Nanobody design against a Rhizobiaceae antibiotic biosynthesis monooxygenase

The nanobody covers a mostly helical surface of this monooxygenase, where exposed nonpolar side chains lie among charged residues and adjoining loops. All structures and outcomes here are computed, and none has been checked in the laboratory.

Target sequence: MNVMTLTKSRTSIFRVDRMTCPADHRLALEDRLAIIHGYFETLPGCLYNKVAIADGGETVHLVTIVEWESQKALADAKAKVAEFYGAIDFDPKAFMAERGIVAEFGTYAGLAI

Starting nanobody: EVQLVESGGGLVQAGDSLRLSCTASGRTGSIYATAWFRQAPGKEREFVSVIKVSTGKTDYADSVRGRFSISADSAKNTVYLQMNSLKPEDTAVYYCAVFLLPRGGSSRRGSGGIHWGQGTQVTVSS

Here is the predicted structure of the unmutated complex.
């Protein structure tokens, strides 16, 4: 216990985002998620990166699940992602607003279980 | 599927120039953007430069801005990285990467996201 007490337990961080998207904008959203989540895989500390969908008729529901090795890895990734958006001339807030896409953002600490 | 071939790496002296090439073949119509990344020994991989296919817009990491220039020759499906005023800290394996649209102009399942080349070594001696 003494040695393990001195060793800080590493806790990964999950970003779990849920999106509601009108069905007629689904393909545009999927294209953007492919680019953005492809970029996430280039970033240090990205341990898991998946996008999933549930068909809801007039609307579709998407969830994105990205695991980062630490809070620092997540913070660094956010800065690099913002820079990348500028590089490819992408404004995610405007993109979603113009298409009626609503996002619910979630950040979770991983549990050692 | 897309295949990437990188070339142009080598050993050069500080202050020299070098040009890397990345040629794409296969389903190149699905390419949204092409980028260069680099990884030095013992360091994290880092972004170097990107060019957006549809607009030709480019961007650069601050560490290379003003020294490196990315360009494309669409007729050859080739993206270049011109590296001028090279420094020892530019020593790394340079990777070409393409950002792919999942549909590539159709609803066919594709490998959306990123596809990597095998890398080319650049070594800058003082």

Numbering runs sequentially along each chain, without an antibody scheme. All substitutions are in the binder, and target residues are labelled as such. Each design is made from, and compared with, the baseline: the best design up to that point.

1. What does I114L do in the CDR3 loop? Prediction: it gives a poorer binder. Ile114 rests against target Gly38, whereas the leucine variant cannot be placed reliably. Glycine leaves the helix surface exposed, so the fit may depend on where the side chain branches.

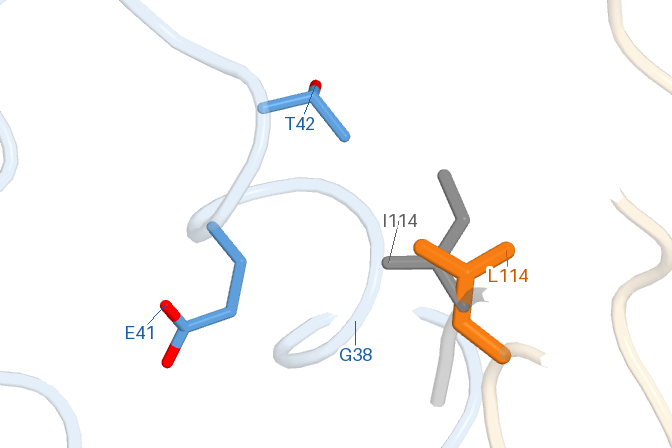
I114L beside target Gly38, Glu41 and Thr42, with the old side chain gray, the new one orange and target residues blue. Here and below, any dashes link polar atoms that lie close in one sampled model; the text goes by what most predictions agree on, which may be fewer bonds.

2. How does F99Y, also in CDR3, fare? Prediction: binding is greatly reduced. Phe99 sits against target Ile35, Tyr39 and Phe84, and with tyrosine no dependable complex emerges. The added hydroxyl is probably costly to bury in this largely nonpolar patch.

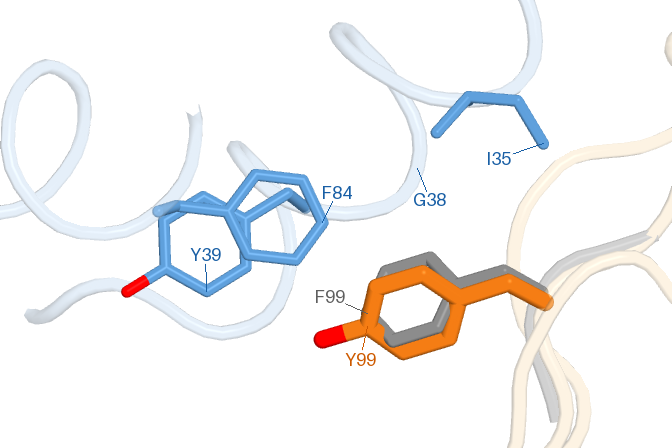
F99Y laid onto the baseline pose, with target Ile35, Tyr39 and Phe84.

3. What follows from pairing L100I and G113W in CDR3? Prediction: the design underperforms in silico. Leu100 grazes target Ala34 and Ile35, and Gly113 grazes target Ala34 and Gly38. The variant's placement is uncertain. Tryptophan may crowd the helix, but the two effects cannot be separated.

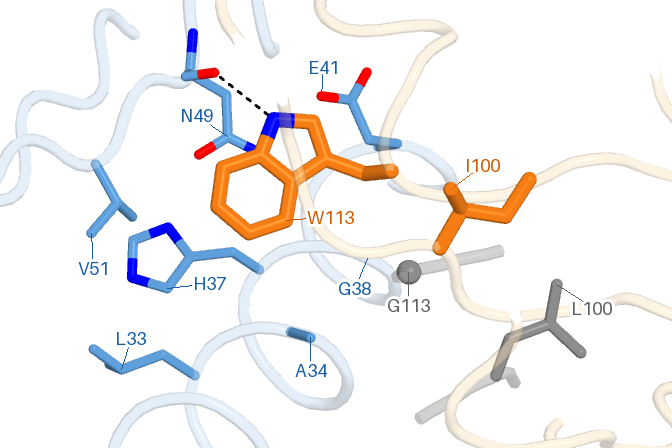
G113W and L100I near target Ala34, His37 and Gly38.

4. What if D59N in CDR2 joins F99Q and L101G in CDR3? Prediction: the nanobody is far less likely to bind, by the model. In the baseline, Asp59 meets target Ala87, Phe99 covers the nonpolar patch, and Leu101 lies against target Asp31 and Ile35. No convincing arrangement remains, plausibly because two hydrophobic side chains disappear together.

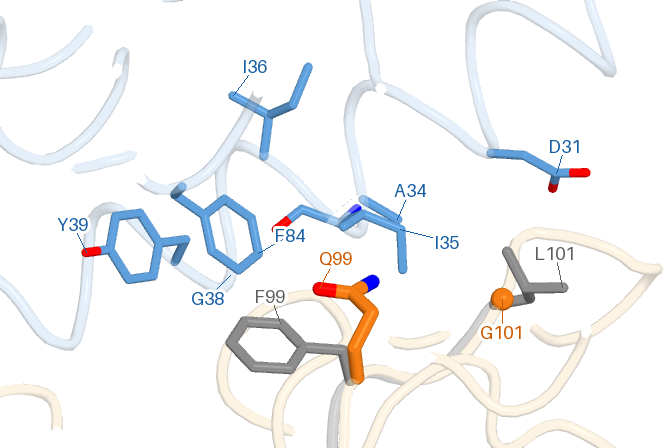
F99Q and L101G laid onto the baseline pose, with target Asp31, Ile35, Tyr39 and Phe84.

5. What is the effect of D59H? Prediction: binding is improved, and this becomes the baseline. Both aspartate and histidine contact target Ala87, so the contacts alone do not explain the gain. Removing a negative charge near target Glu83 may help.

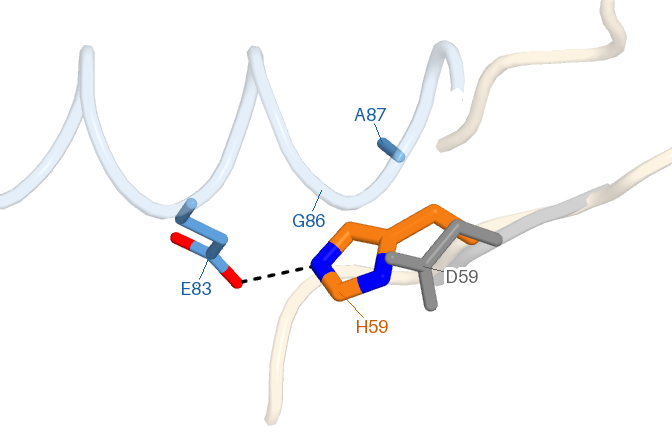
D59H with target Glu83, Gly86 and Ala87.

6. How do K52F and K57R in CDR2 combine with P102G in CDR3? Prediction: they make a much poorer binder. Lys52 and Lys57 hydrogen-bond to the target backbone at Ile88 and Gly86, respectively, and Lys57 forms a salt bridge with target Asp89. Pro102 leans on target Asp31 and Ala34. The variant finds no reliable orientation, perhaps through disrupted polar contacts or a looser CDR3.

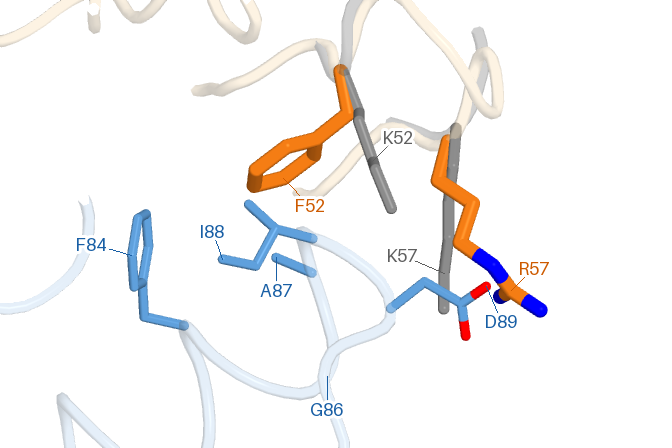
K52F and K57R laid onto the baseline pose, with target Gly86, Ile88 and Asp89.

7. What does P102H do alone? Prediction: binding is essentially unchanged, so the baseline stays. Histidine gives up proline's contact with target Ala34, reaches target Leu27, and hydrogen-bonds to target Asp31 through both backbone and side chain. The binder shifts: Phe99 trades target Tyr39 for Ile88, while Arg45 reaches target Thr42 and Leu101 reaches target Arg32. Extra hydrogen bonds need not bring a net gain.

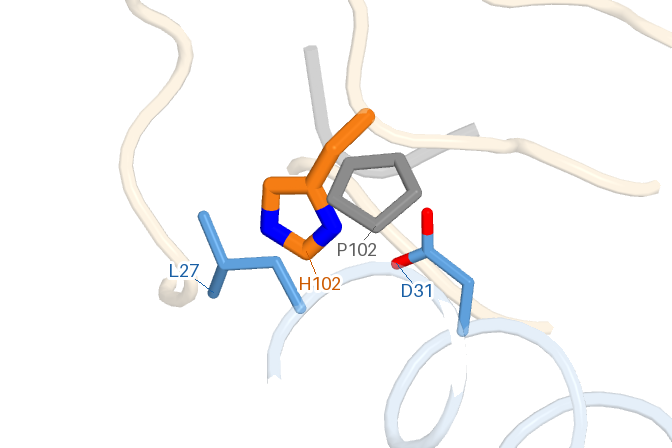
P102H with target Leu27 and Asp31, the old binder laid onto the new pose.

8. What happens when P102H comes with F99L and the CDR1 substitution S30D? Prediction: the design outperforms in silico, and all three carry forward. Leu99 keeps target Ile35 and Phe84 and exchanges target Tyr39 for Ile88, suggesting that this patch accepts a nonaromatic hydrophobe. The His102 backbone hydrogen-bonds to target Asp31, while position 30 has no lasting contact before or after. As the binder shifts, Lys52 gains a salt bridge to target Asp89 and Leu101 meets target Arg32, but Tyr32 loses its hydrogen bond to target Arg32 and its contact with target Ile35. No single substitution can take the credit.

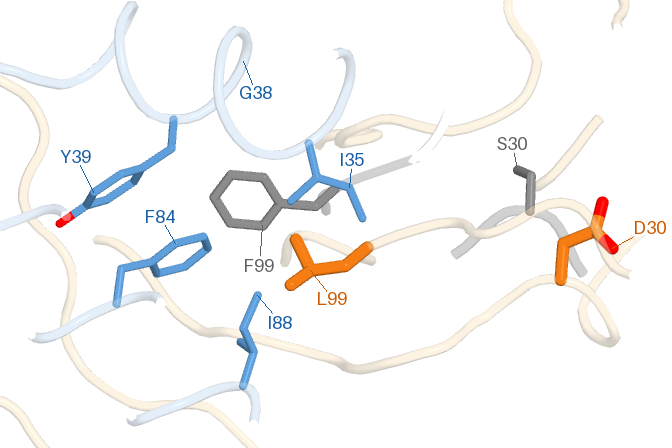
F99L and S30D, with target Ile35, Tyr39, Phe84 and Ile88.

9. How does the interface respond to S107H in CDR3? Prediction: binding stays about level, and the substitution is not kept. Serine and histidine both lie against target Leu27, so the larger side chain finds no new partner.

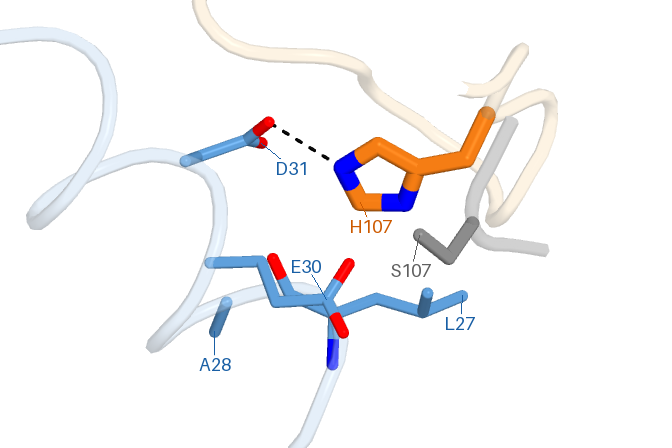
S107H near target Leu27, Glu30 and Asp31.

10. What comes of G105Y with G113Y in CDR3? Prediction: the pair sharply diminishes binding. Gly105 has no persistent target contact, and Gly113 only brushes target Ala34 and Ile35. With two tyrosines, the model cannot settle on a complex. The rings may lack room, or the loop may need glycine's backbone freedom.

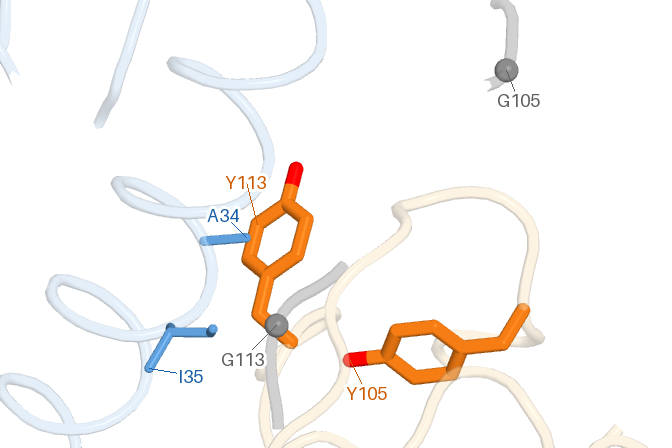
G113Y and G105Y with target Ala34 and Ile35.

11. How does L101F compare with the baseline? Prediction: it is a poorer binder. Leucine touches target Asp31, Arg32 and Ile35, whereas phenylalanine keeps the first two but swaps Ile35 for target Ala28. Binder Arg109 also ends up near target Arg26. An inferior nonpolar fit and charge repulsion could both contribute.

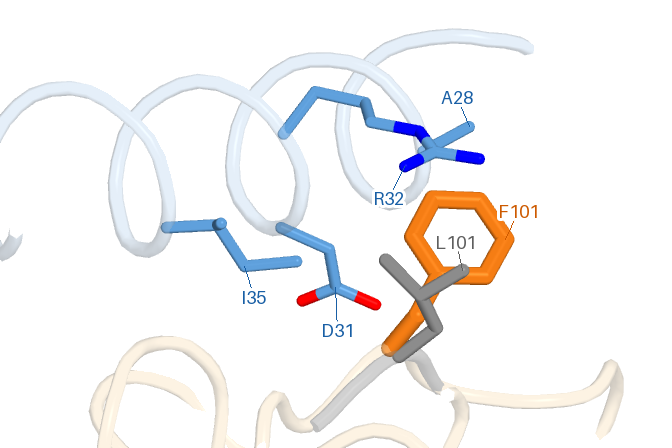
L101F among target Ala28, Asp31, Arg32 and Ile35.

12. What does S106R do in CDR3? Prediction: the design is about as likely to bind as the baseline, which stays. Either residue only skims target Leu27, and arginine forms no salt bridge. Elsewhere, Phe37 gains target Phe84 while Lys52 sits less snugly against target Asp89.

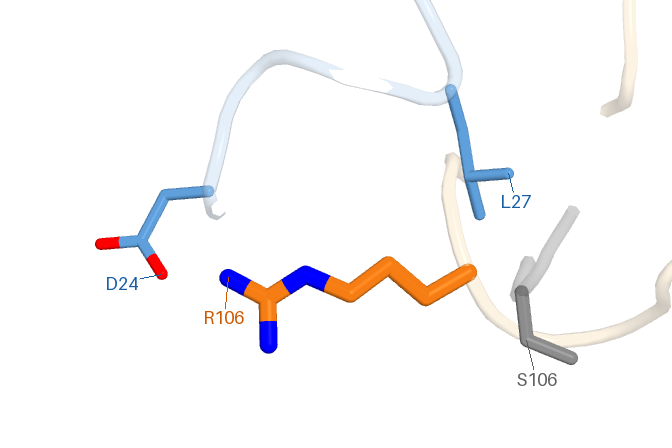
S106R near target Asp24 and Leu27.

13. Where does L100T leave the design? Prediction: it boosts binding and enters the baseline. Both side chains make only glancing contact with target Ile35, so the effect may be indirect, through loop shape. In the framework, Phe37 gains target Phe84 and Glu44 forms a salt bridge with target Lys80. Meanwhile, Lys52 loses its salt bridge to target Asp89, and Leu101 leaves target Arg32.

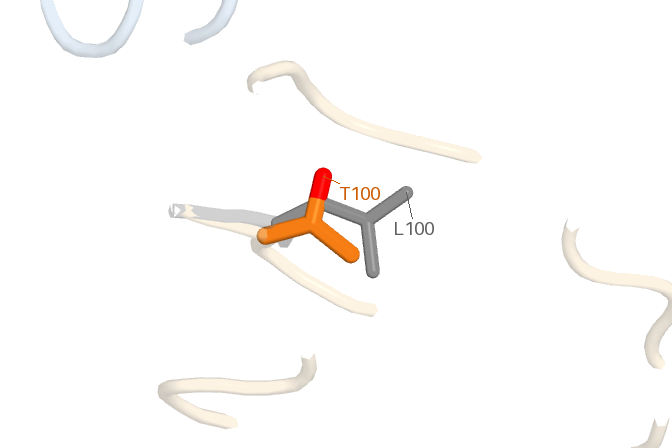
L100T, with no target residue close enough to be drawn.

14. What results from T28L in CDR1 plus V50A in CDR2? Prediction: this is a better binder, and both are kept. Position 28 makes no stable contact in either form. Val50 touches target Ala87 and Ile88, while alanine retains only Ala87. Binder Tyr32 and Ala33 now meet target Ile88, possibly because the smaller residue makes room, though neither substitution is tested alone. Lys52 regains its salt bridge to target Asp89 but loses its hydrogen bond to the target backbone, and Glu44 parts from target Lys80.

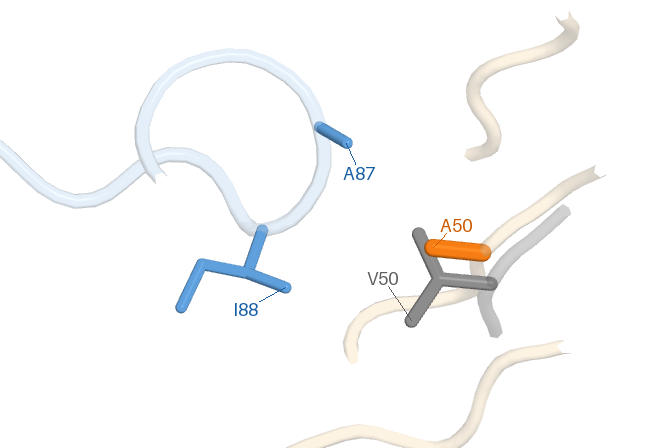
V50A beside target Ala87 and Ile88.

15. How do the CDR3 neighbours G112F and G113L fare together? Prediction: binding is strongly reduced. The Gly112 backbone hydrogen-bonds to target Asp31, and Gly113 lightly touches target Asp31, Ala34 and Ile35. The variant has no trustworthy placement, suggesting that bulk here disturbs the loop's approach to the helix.

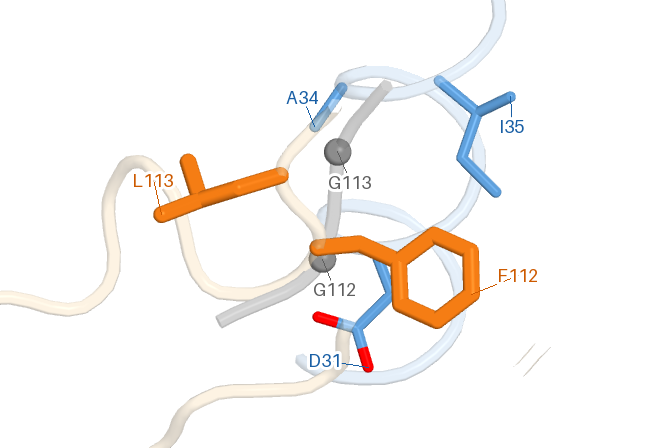
G112F and G113L with target Asp31, Ala34 and Ile35.

16. What about G105I with G113E? Prediction: the design underperforms in silico by a wide margin. Gly105 just reaches target Leu27, and Gly113 borders target Asp31, Ala34 and Ile35. The new complex is too uncertain to show contacts. Crowding, altered loop shape or repulsion between glutamate and target Asp31 might be responsible.

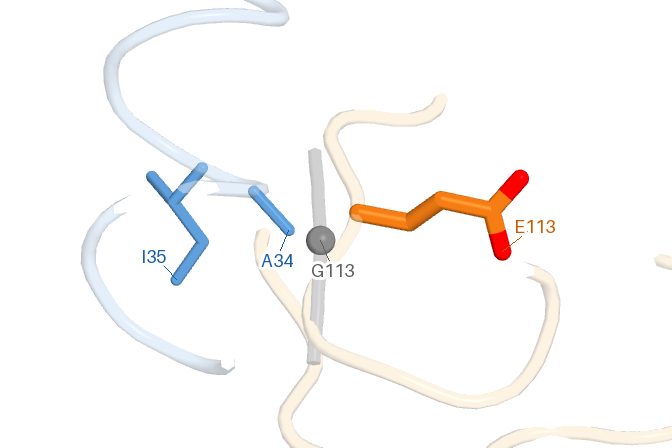
G113E beside target Ala34 and Ile35.

17. What does Y32W in CDR1 do alongside L101K and G113L? Prediction: binding becomes far less likely. Tyr32 lies against target Arg32 and Ile88 and hydrogen-bonds to the latter's backbone, Leu101 contacts target Asp31, and Gly113 skirts the same helix. No clear binding arrangement survives. Replacing Gly113 is again a suspect, but the larger ring or the new charge could also matter.

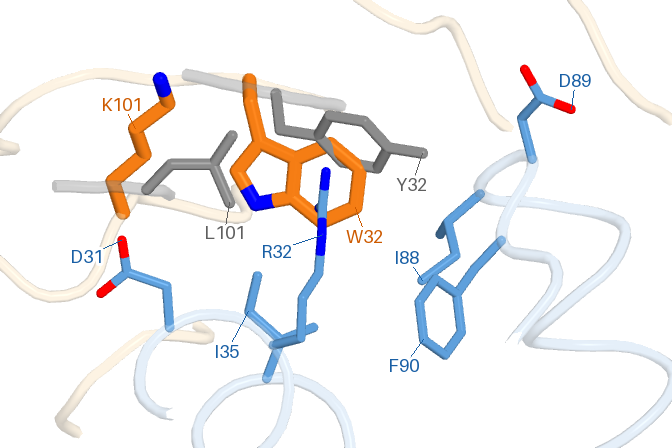
Y32W and L101K with target Asp31, Arg32, Ile35 and Ile88.

The best design overall is design 14, a far better predicted binder than the start, with a confidently modelled interface. It carries T28L, S30D, V50A, D59H, F99L, L100T and P102H.

Final nanobody: EVQLVESGGGLVQAGDSLRLSCTASGRLGDIYATAWFRQAPGKEREFVSAIKVSTGKTHYADSVRGRFSISADSAKNTVYLQMNSLKPEDTAVYYCAVLTLHRGGSSRRGSGGIHWGQGTQVTVSS

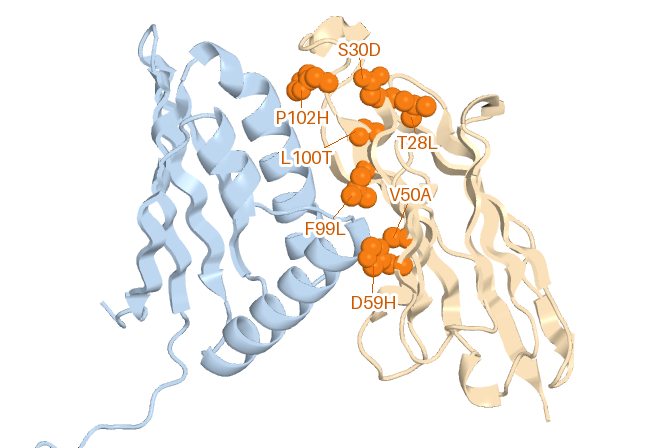
The final complex, with the target pale blue, the binder pale orange and side chains that differ from the start as orange spheres.

The predictions favor a nonpolar core over target Ile35, Tyr39, Phe84 and Ile88, supplied by binder Leu99 and Ile114 with framework Phe37 and Trp116. Around target Ala87 and Ile88, they favor histidine over aspartate at binder position 59, accompanied in the best design by Tyr32 and a small Ala50. Polar partners line the edges: Lys52 and Lys57 pair with target Asp89, while His102 and the Gly112 backbone hydrogen-bond to target Asp31, although His102 alone brings no gain. Within CDR3, threonine is preferred to leucine at 100, and leucine to phenylalanine at 101.

The predictions argue against polar groups at 99 and leucine at 114. They also favor keeping the CDR3 glycines, especially Gly113: every design that replaces it underperforms, though always with another substitution present.